Interviewer: The site on this DUF1433 domain-containing protein from Listeria booriae mixes helices, strands and loops, with hydrophobic side chains scattered among charges. How does a nanobody satisfy both kinds of chemistry?

The target is: MHNKNVEEEAYWDKQKERITLFLKYNYEGVDKITFEDTYKLPTGTVGIDGYVNDDKELDFSADIDSGMNFEAGGSTSAKLADMSKKEYRVKKKTVSDILKENNSINN

The starting nanobody, numbered sequentially like the target, is: QVQLQESGGGLVQAGGSLRLSCAASRSISDLILTNWYRQPPGMQRELVATITNSGLLVYADSVKGRFTISRDRARNTVYLQMNSLKPEDTGVYYCNADLNLRGSRSIDNYWGQGTQVTVSS

Structure prediction before any mutation:
Amino acid sequence: MHNKNVEEEAYWDKQKERITLFLKYNYEGVDKITFEDTYKLPTGTVGIDGYVNDDKELDFSADIDSGMNFEAGGSTSAKLADMSKKEYRVKKKTVSDILKENNSINN
Amino acid sequence: QVQLQESGGGLVQAGGSLRLSCAASRSISDLILTNWYRQPPGMQRELVATITNSGLLVYADSVKGRFTISRDRARNTVYLQMNSLKPEDTGVYYCNADLNLRGSRSIDNYWGQGTQVTVSS
């Protein structure tokens, strides 16, 4: 049914928005993001691979726990990790943390 | 494919206000994120504010409480209202947009030409 395709597209559109926000907030110099394949692990974790700035050495995997939205899960290559903002080199802000810090000022 | 045109920059005294505009050549409802960056003299570009397609707002710590990002869908324009300006806010301000083209897994990034903001003490 095309309704399931629409729901899956909406799900990944939402996750891509969240991943894009996460990358731009936590890293310096992130411009273009290319998403590659999605995957599903036996544990129910889903995810998507990608890379930034047309450089496949600046690659990442974004992992999403079953039933959740993207927060900060997954991994980055060493080269992409080197682009971390100074304050976030040890621990990245989750998408929920980013939004929570801004909720008190928004409409 | 989107063209972005910034306006509203200029010279202002500390404590003053400016409103930057970013006019887009396509519906801003098609943009996944719209961002304002700035480049202070002799420094790298830094993210200032973001508005997501779903309407979520994010600010850099240095501007939180002073700057407001907003949009007007009818005019295909995103704004940055800058209040309580400081000399440290001086720089070239760039509009930047993230667009997912139909049929593409890439989120392509587009830059405007920039508008100068100078805050004198």

Designer: Its CDR1 and CDR2 loops lie against the target's helices, while CDR3 pairs with a strand. Every structure and effect here is computed, with no experimental confirmation.

Interviewer: What do N53D and R105K do to binding?

Designer: Nothing, by prediction, so the starting design remains the current lead. Position 53, in CDR2, only grazes the target's Glu17 either way. In CDR3, Lys105 loses arginine's salt bridge to the target's Asp37 but keeps the backbone hydrogen bond with Phe35, which may matter more.

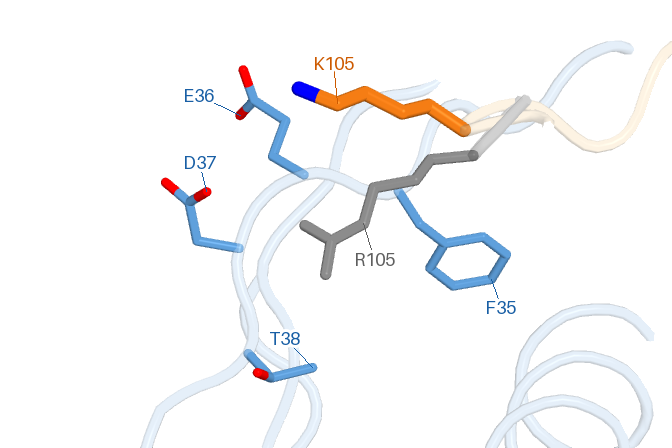
R105K beside the target's Phe35, Glu36 and Asp37, with the old side chain gray, the new one orange and target residues blue. These views use one predicted model apiece and draw its polar contacts as dashes; the discussion ignores those that don't recur across predictions.

Interviewer: What happens with I107T and D108Y, both in CDR3?

Designer: Predicted binding deteriorates. Thr107 keeps its backbone bond to the target's Ile33 but stops packing against Phe35. Tyr108 rests on the target's Lys32, where aspartate forms a salt bridge. Either loss could be responsible.

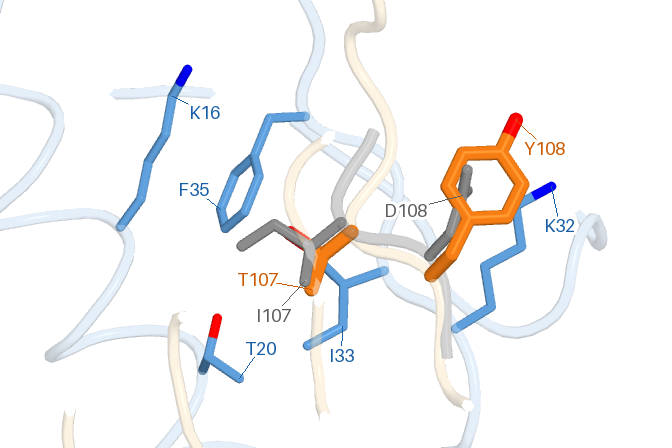
I107T and D108Y near the target's Lys32, Ile33 and Phe35.

Interviewer: Does S106A raise, lower or preserve binding?

Designer: It preserves it in the model, and the lead stands. Alanine removes the hydroxyl that bonds to the target's Thr34, so that bond looks dispensable.

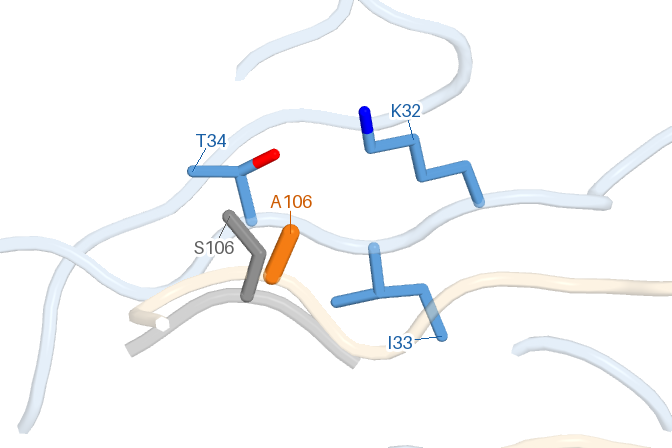
S106A beside the target's Lys32, Ile33 and Thr34.

Interviewer: Is Y59N, in CDR2, likely to make the nanobody stickier?

Designer: Yes, it is predicted to be stickier, and this mutant becomes the current lead. Both residues bond through their backbone to the target's Asn102, so the cause isn't obvious. Elsewhere, the binder's Leu33 gains packing against the target's Leu21, and Ser106 against Lys32, while Ser54 loses its bond to Glu17. The interface may simply settle differently.

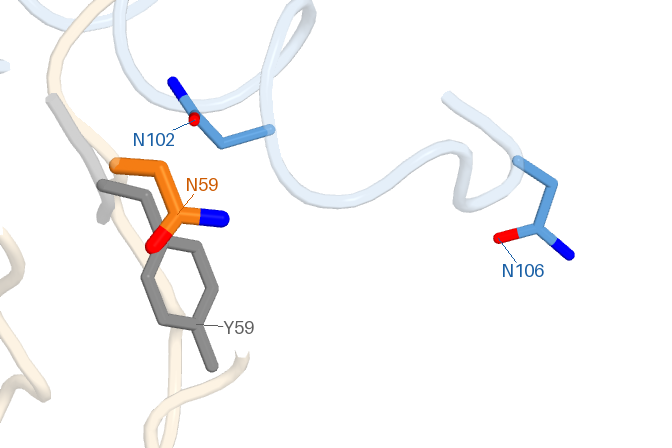
Y59N near the target's Asn102 and Asn106.

Interviewer: Your verdict on R105L with D108A?

Designer: Decline, as modelled. Leu105 keeps the backbone pairing but forfeits the salt bridge to the target's Asp37, and Ala108 loses hold of Lys32. Since losing the Asp37 bridge is tolerated with lysine, I suspect the missing Asp108.

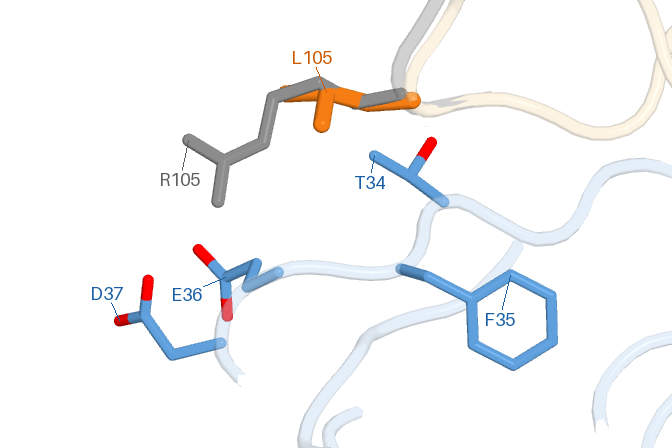
R105L alongside the target's Thr34 through Asp37.

Interviewer: How does binding respond to N109A?

Designer: It is expected to stay level, so we keep Asn109. Alanine at this CDR3 position still lies against the target's Asp31, suggesting the amide adds little.

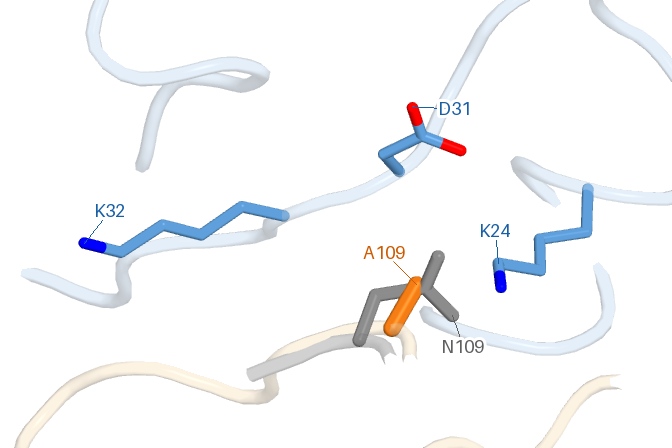
N109A near the target's Lys24, Asp31 and Lys32.

Interviewer: Do L33S, S54F and V58R move binding up, down or nowhere?

Designer: Far down, the prediction says, and the nanobody shifts position. In CDR1, Ser33 gives up leucine's packing against the target's Thr20 and Leu21. In CDR2, Phe54 reaches the target's Glu17, Leu21 and Leu99. Arg58 gains a salt bridge to Glu101 but abandons valine's contacts with Leu21 and Ile98. The new contacts apparently cannot replace the original hydrophobic fit, though I can't single out one mutation.

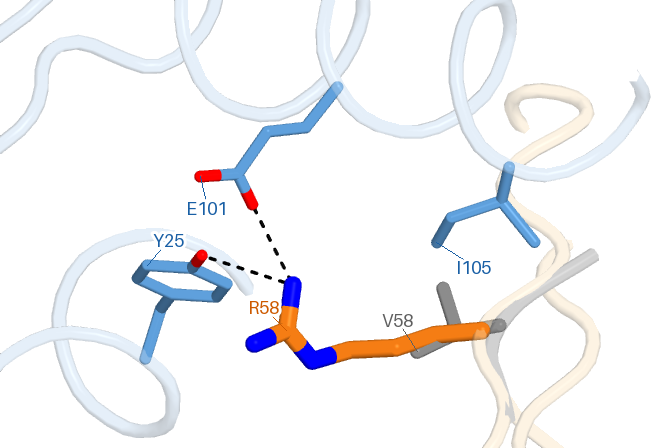
V58R near the target's Tyr25, Glu101 and Ile105, with the old binder laid onto the new pose.

Interviewer: Would N59L with D98N be stickier?

Designer: No, less sticky by prediction. Leu59 retains the backbone bond to the target's Asn102. In CDR3, Asn98 still touches the target's Lys24 but lacks the charge for aspartate's salt bridge. That is a plausible cause, although the binder's Leu33 also loses contact with Leu21.

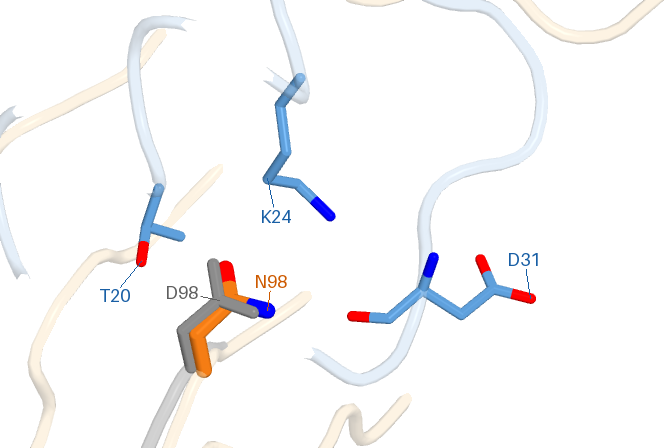
D98N near the target's Thr20, Lys24 and Asp31.

Interviewer: Sum up I107Y for me.

Designer: A steep predicted decline. Tyrosine keeps isoleucine's contacts with the target's Ile33 and Phe35 and adds Thr20, but the binder's Asp98 stops packing against Lys24. I infer that the large, polar-tipped ring fits poorly here, despite touching more.

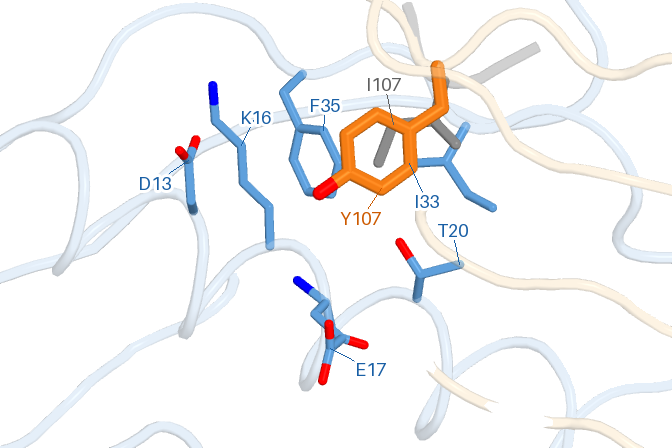
I107Y among the target's Thr20, Ile33 and Phe35.

Interviewer: What becomes of binding with N96E and N109D?

Designer: It is computed to hold steady, leaving the lead unchanged. In CDR3, Glu96 turns a glancing contact with the target's Lys24 into a salt bridge, while Asp109 puts negative charge beside the target's Asp31. Attraction and repulsion may cancel.

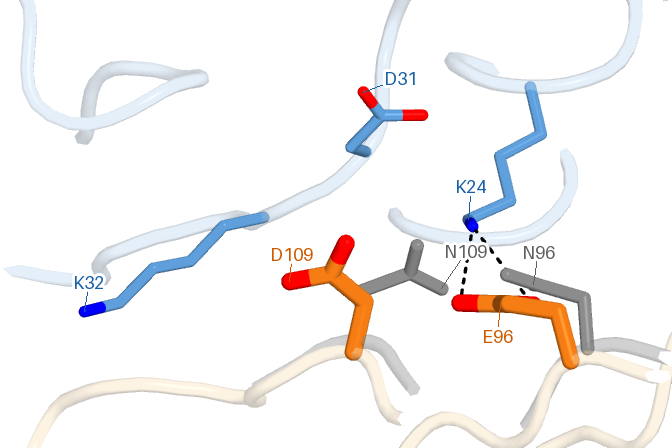
N96E and N109D near the target's Lys24, Asp31 and Lys32.

Interviewer: Do N53M and N109H strengthen, weaken or maintain binding?

Designer: They weaken it in the model. Met53, like asparagine, hardly reaches the target's Glu17. His109 adds hydrogen bonds to the target's Lys24 and the Asp31 backbone, so the contacts don't explain the drop.

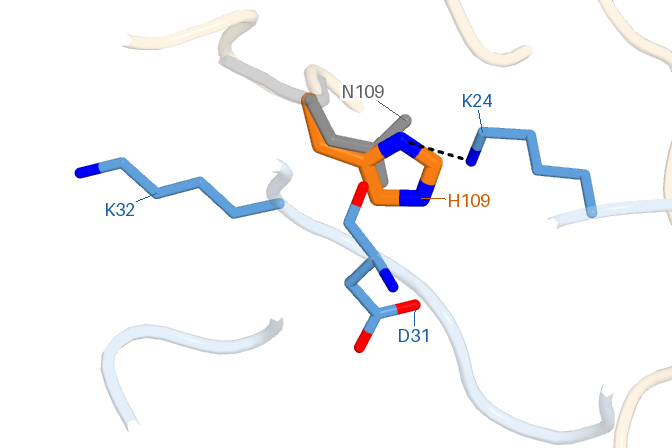
N109H near the target's Lys24, Asp31 and Lys32.

Interviewer: Are N59D and I107G likely to tighten the grip?

Designer: No, the predicted grip loosens. Asp59 keeps the backbone bond to the target's Asn102, but Gly107 loses both the Phe35 packing and the pairing with Ile33. With no side chain and a freer backbone, glycine probably anchors CDR3 poorly.

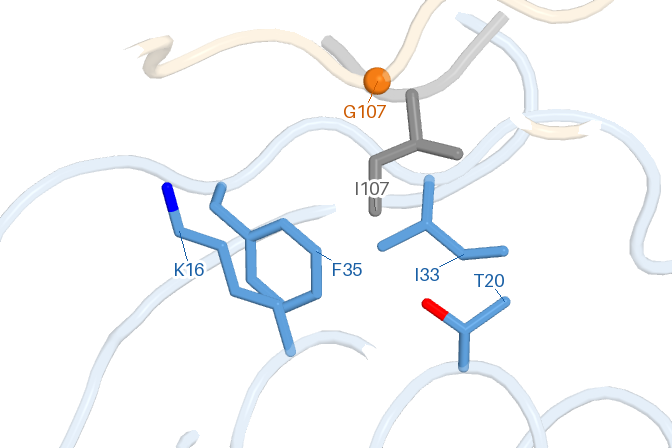
I107G near the target's Thr20, Ile33 and Phe35.

Interviewer: Briefly, what follows from I32K, V58Q and N59Q?

Designer: A large decline in predicted binding. In CDR1, the binder's Lys32 only skims the target's Glu17, where isoleucine packs. Gln58 keeps the target's Tyr25 and Ile98 but loses Leu21, and Gln59 loses the Asn102 bond. Putting polar groups in place of hydrophobic ones may be the cost, but the mutations aren't separated.

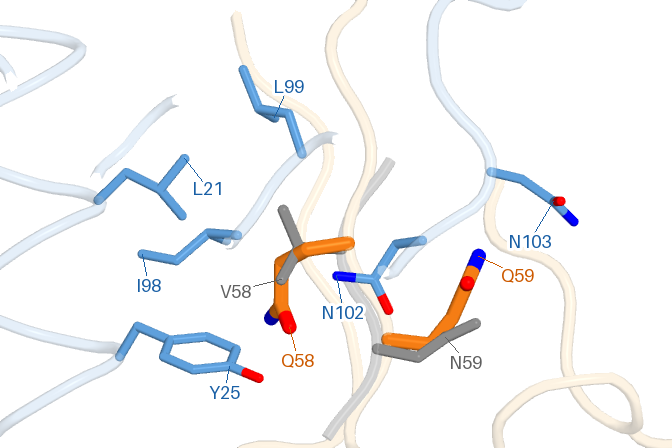
V58Q and N59Q near the target's Leu21, Tyr25, Ile98 and Asn102.

Interviewer: What happens when the binder carries R105P and N109S?

Designer: Predicted binding improves, making this the current lead. Pro105 gives up the bridge to the target's Asp37 but packs against Thr34 and keeps the Phe35 backbone bond, presumably through its carbonyl. Ser109 adds a hydrogen bond to the target's Lys24 and backbone pairing with Asp31, which may extend CDR3's hold along the strand. This mutant alone can't apportion the credit.

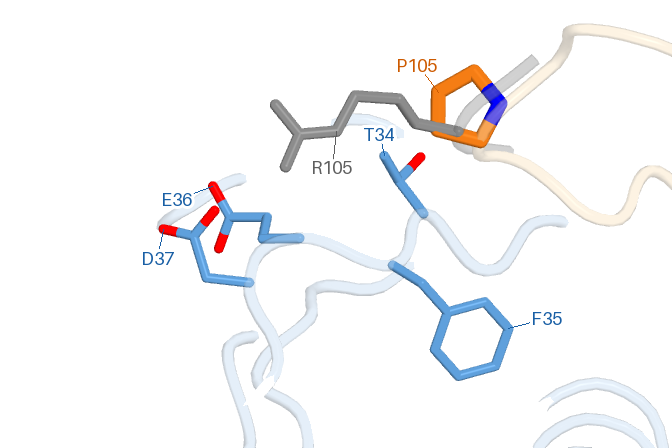
R105P alongside the target's Thr34 through Asp37.

Interviewer: Do N53K, L56D and N100Q raise, lower or preserve binding?

Designer: They raise it, as computed, and all are carried into the new lead. Lys53 just brushes the target's Glu17, and Gln100, in CDR3 and previously without a steady partner, brushes Lys16. In CDR2, Asp56 keeps leucine's contact with the target's Leu99 but brings a like charge near Glu17. Meanwhile, the binder's Thr52 and Ser54 gain hydrogen bonds to Glu17, so the benefit may be indirect.

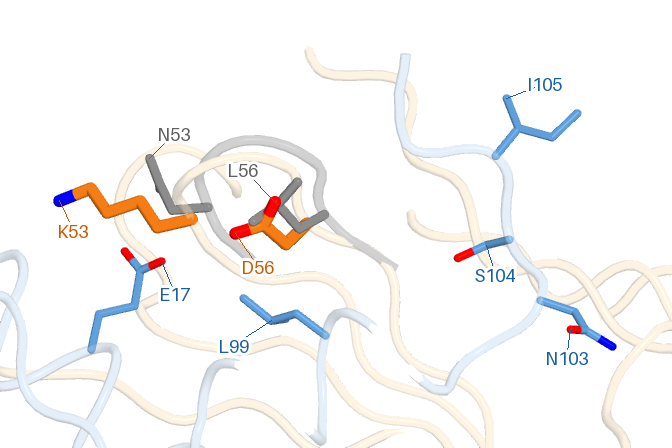
L56D and N53K near the target's Glu17 and Leu99.

Interviewer: Should L33P, N59W and I107P make it stickier?

Designer: No, the prediction is far worse, with no reliable bound arrangement to inspect. Proline lacks a backbone NH, so it could disrupt the pairing of position 107 with the target's Ile33. Leu33's packing against the target's Thr20 and Leu21 is also at risk, and tryptophan adds bulk near Asn102. These remain guesses.

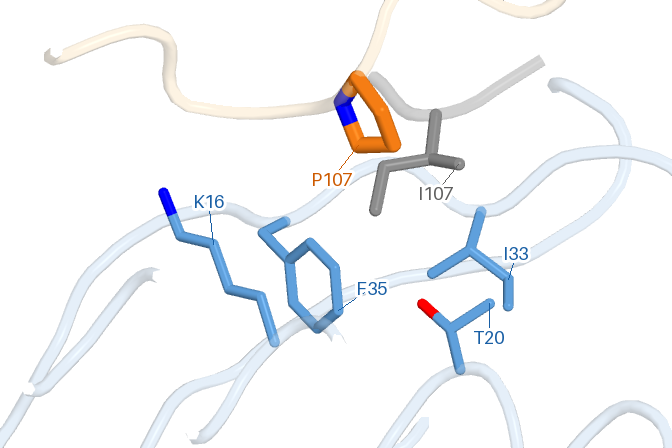
I107P with the target's Thr20, Ile33 and Phe35.

Interviewer: A verdict on P105R?

Designer: Unchanged, by prediction, so proline stays. Arginine regains contacts with the target's Glu36 and Asp37 for no net benefit, and the Phe35 backbone bond persists. That points to N109S as the likelier source of the earlier paired gain.

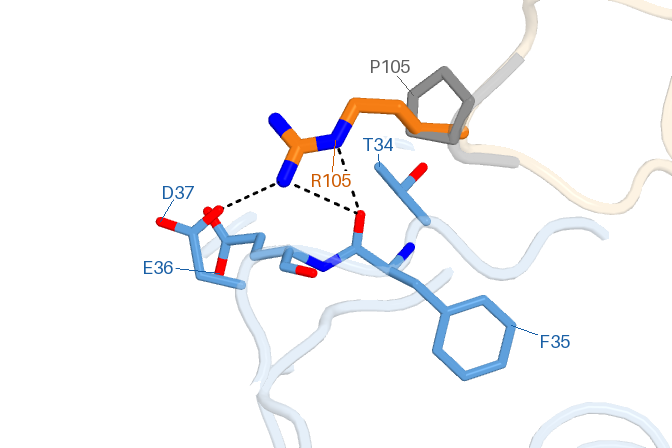
P105R alongside the target's Thr34 through Asp37.

Interviewer: Which design comes out best overall?

Designer: The one carrying N53K, L56D, Y59N, N100Q, R105P and N109S, with a confidently modelled interface and far better predicted binding than the start.

Its sequence is: QVQLQESGGGLVQAGGSLRLSCAASRSISDLILTNWYRQPPGMQRELVATITKSGDLVNADSVKGRFTISRDRARNTVYLQMNSLKPEDTGVYYCNADLQLRGSPSIDSYWGQGTQVTVSS

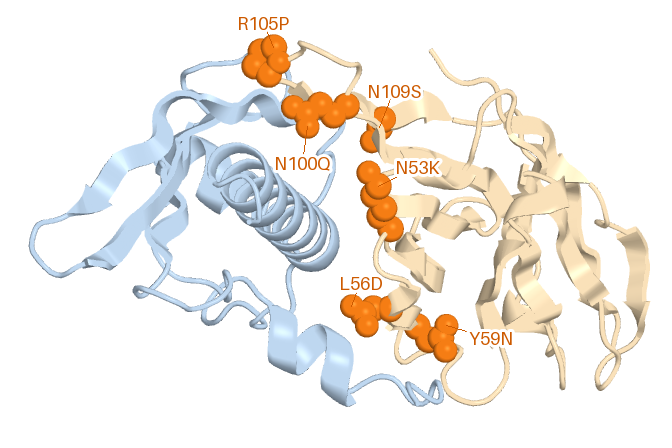
The final complex, with the target pale blue, the binder pale orange and side chains that differ from the start as orange spheres.

Interviewer: So what does this target want from a binder?

Designer: The predictions favor CDR3 backbone pairing with the target's Asp31, Ile33 and Phe35. Along that stretch, they favor a medium hydrophobic side chain, isoleucine, at binder position 107 and a small serine at 109, while 105 and 106 tolerate change. They also favor keeping the binder's Asp98 and Asp108 opposite the target's Lys24 and Lys32.

On the helices, they favor hydrophobic Leu33 and Val58 around the target's Leu21, with Ile32 and the hydroxyls of Thr52 and Ser54 meeting Glu17. Asparagine is preferred to tyrosine at binder position 59. Much of this rests on combined mutations, so individual contributions are uncertain.

The predictions argue against tyrosine at 107 most directly, and against combinations that put glycine or proline there, make the hydrophobic positions polar, or neutralize Asp98 or Asp108. An added salt bridge or hydrogen bond does not by itself promise better predicted binding.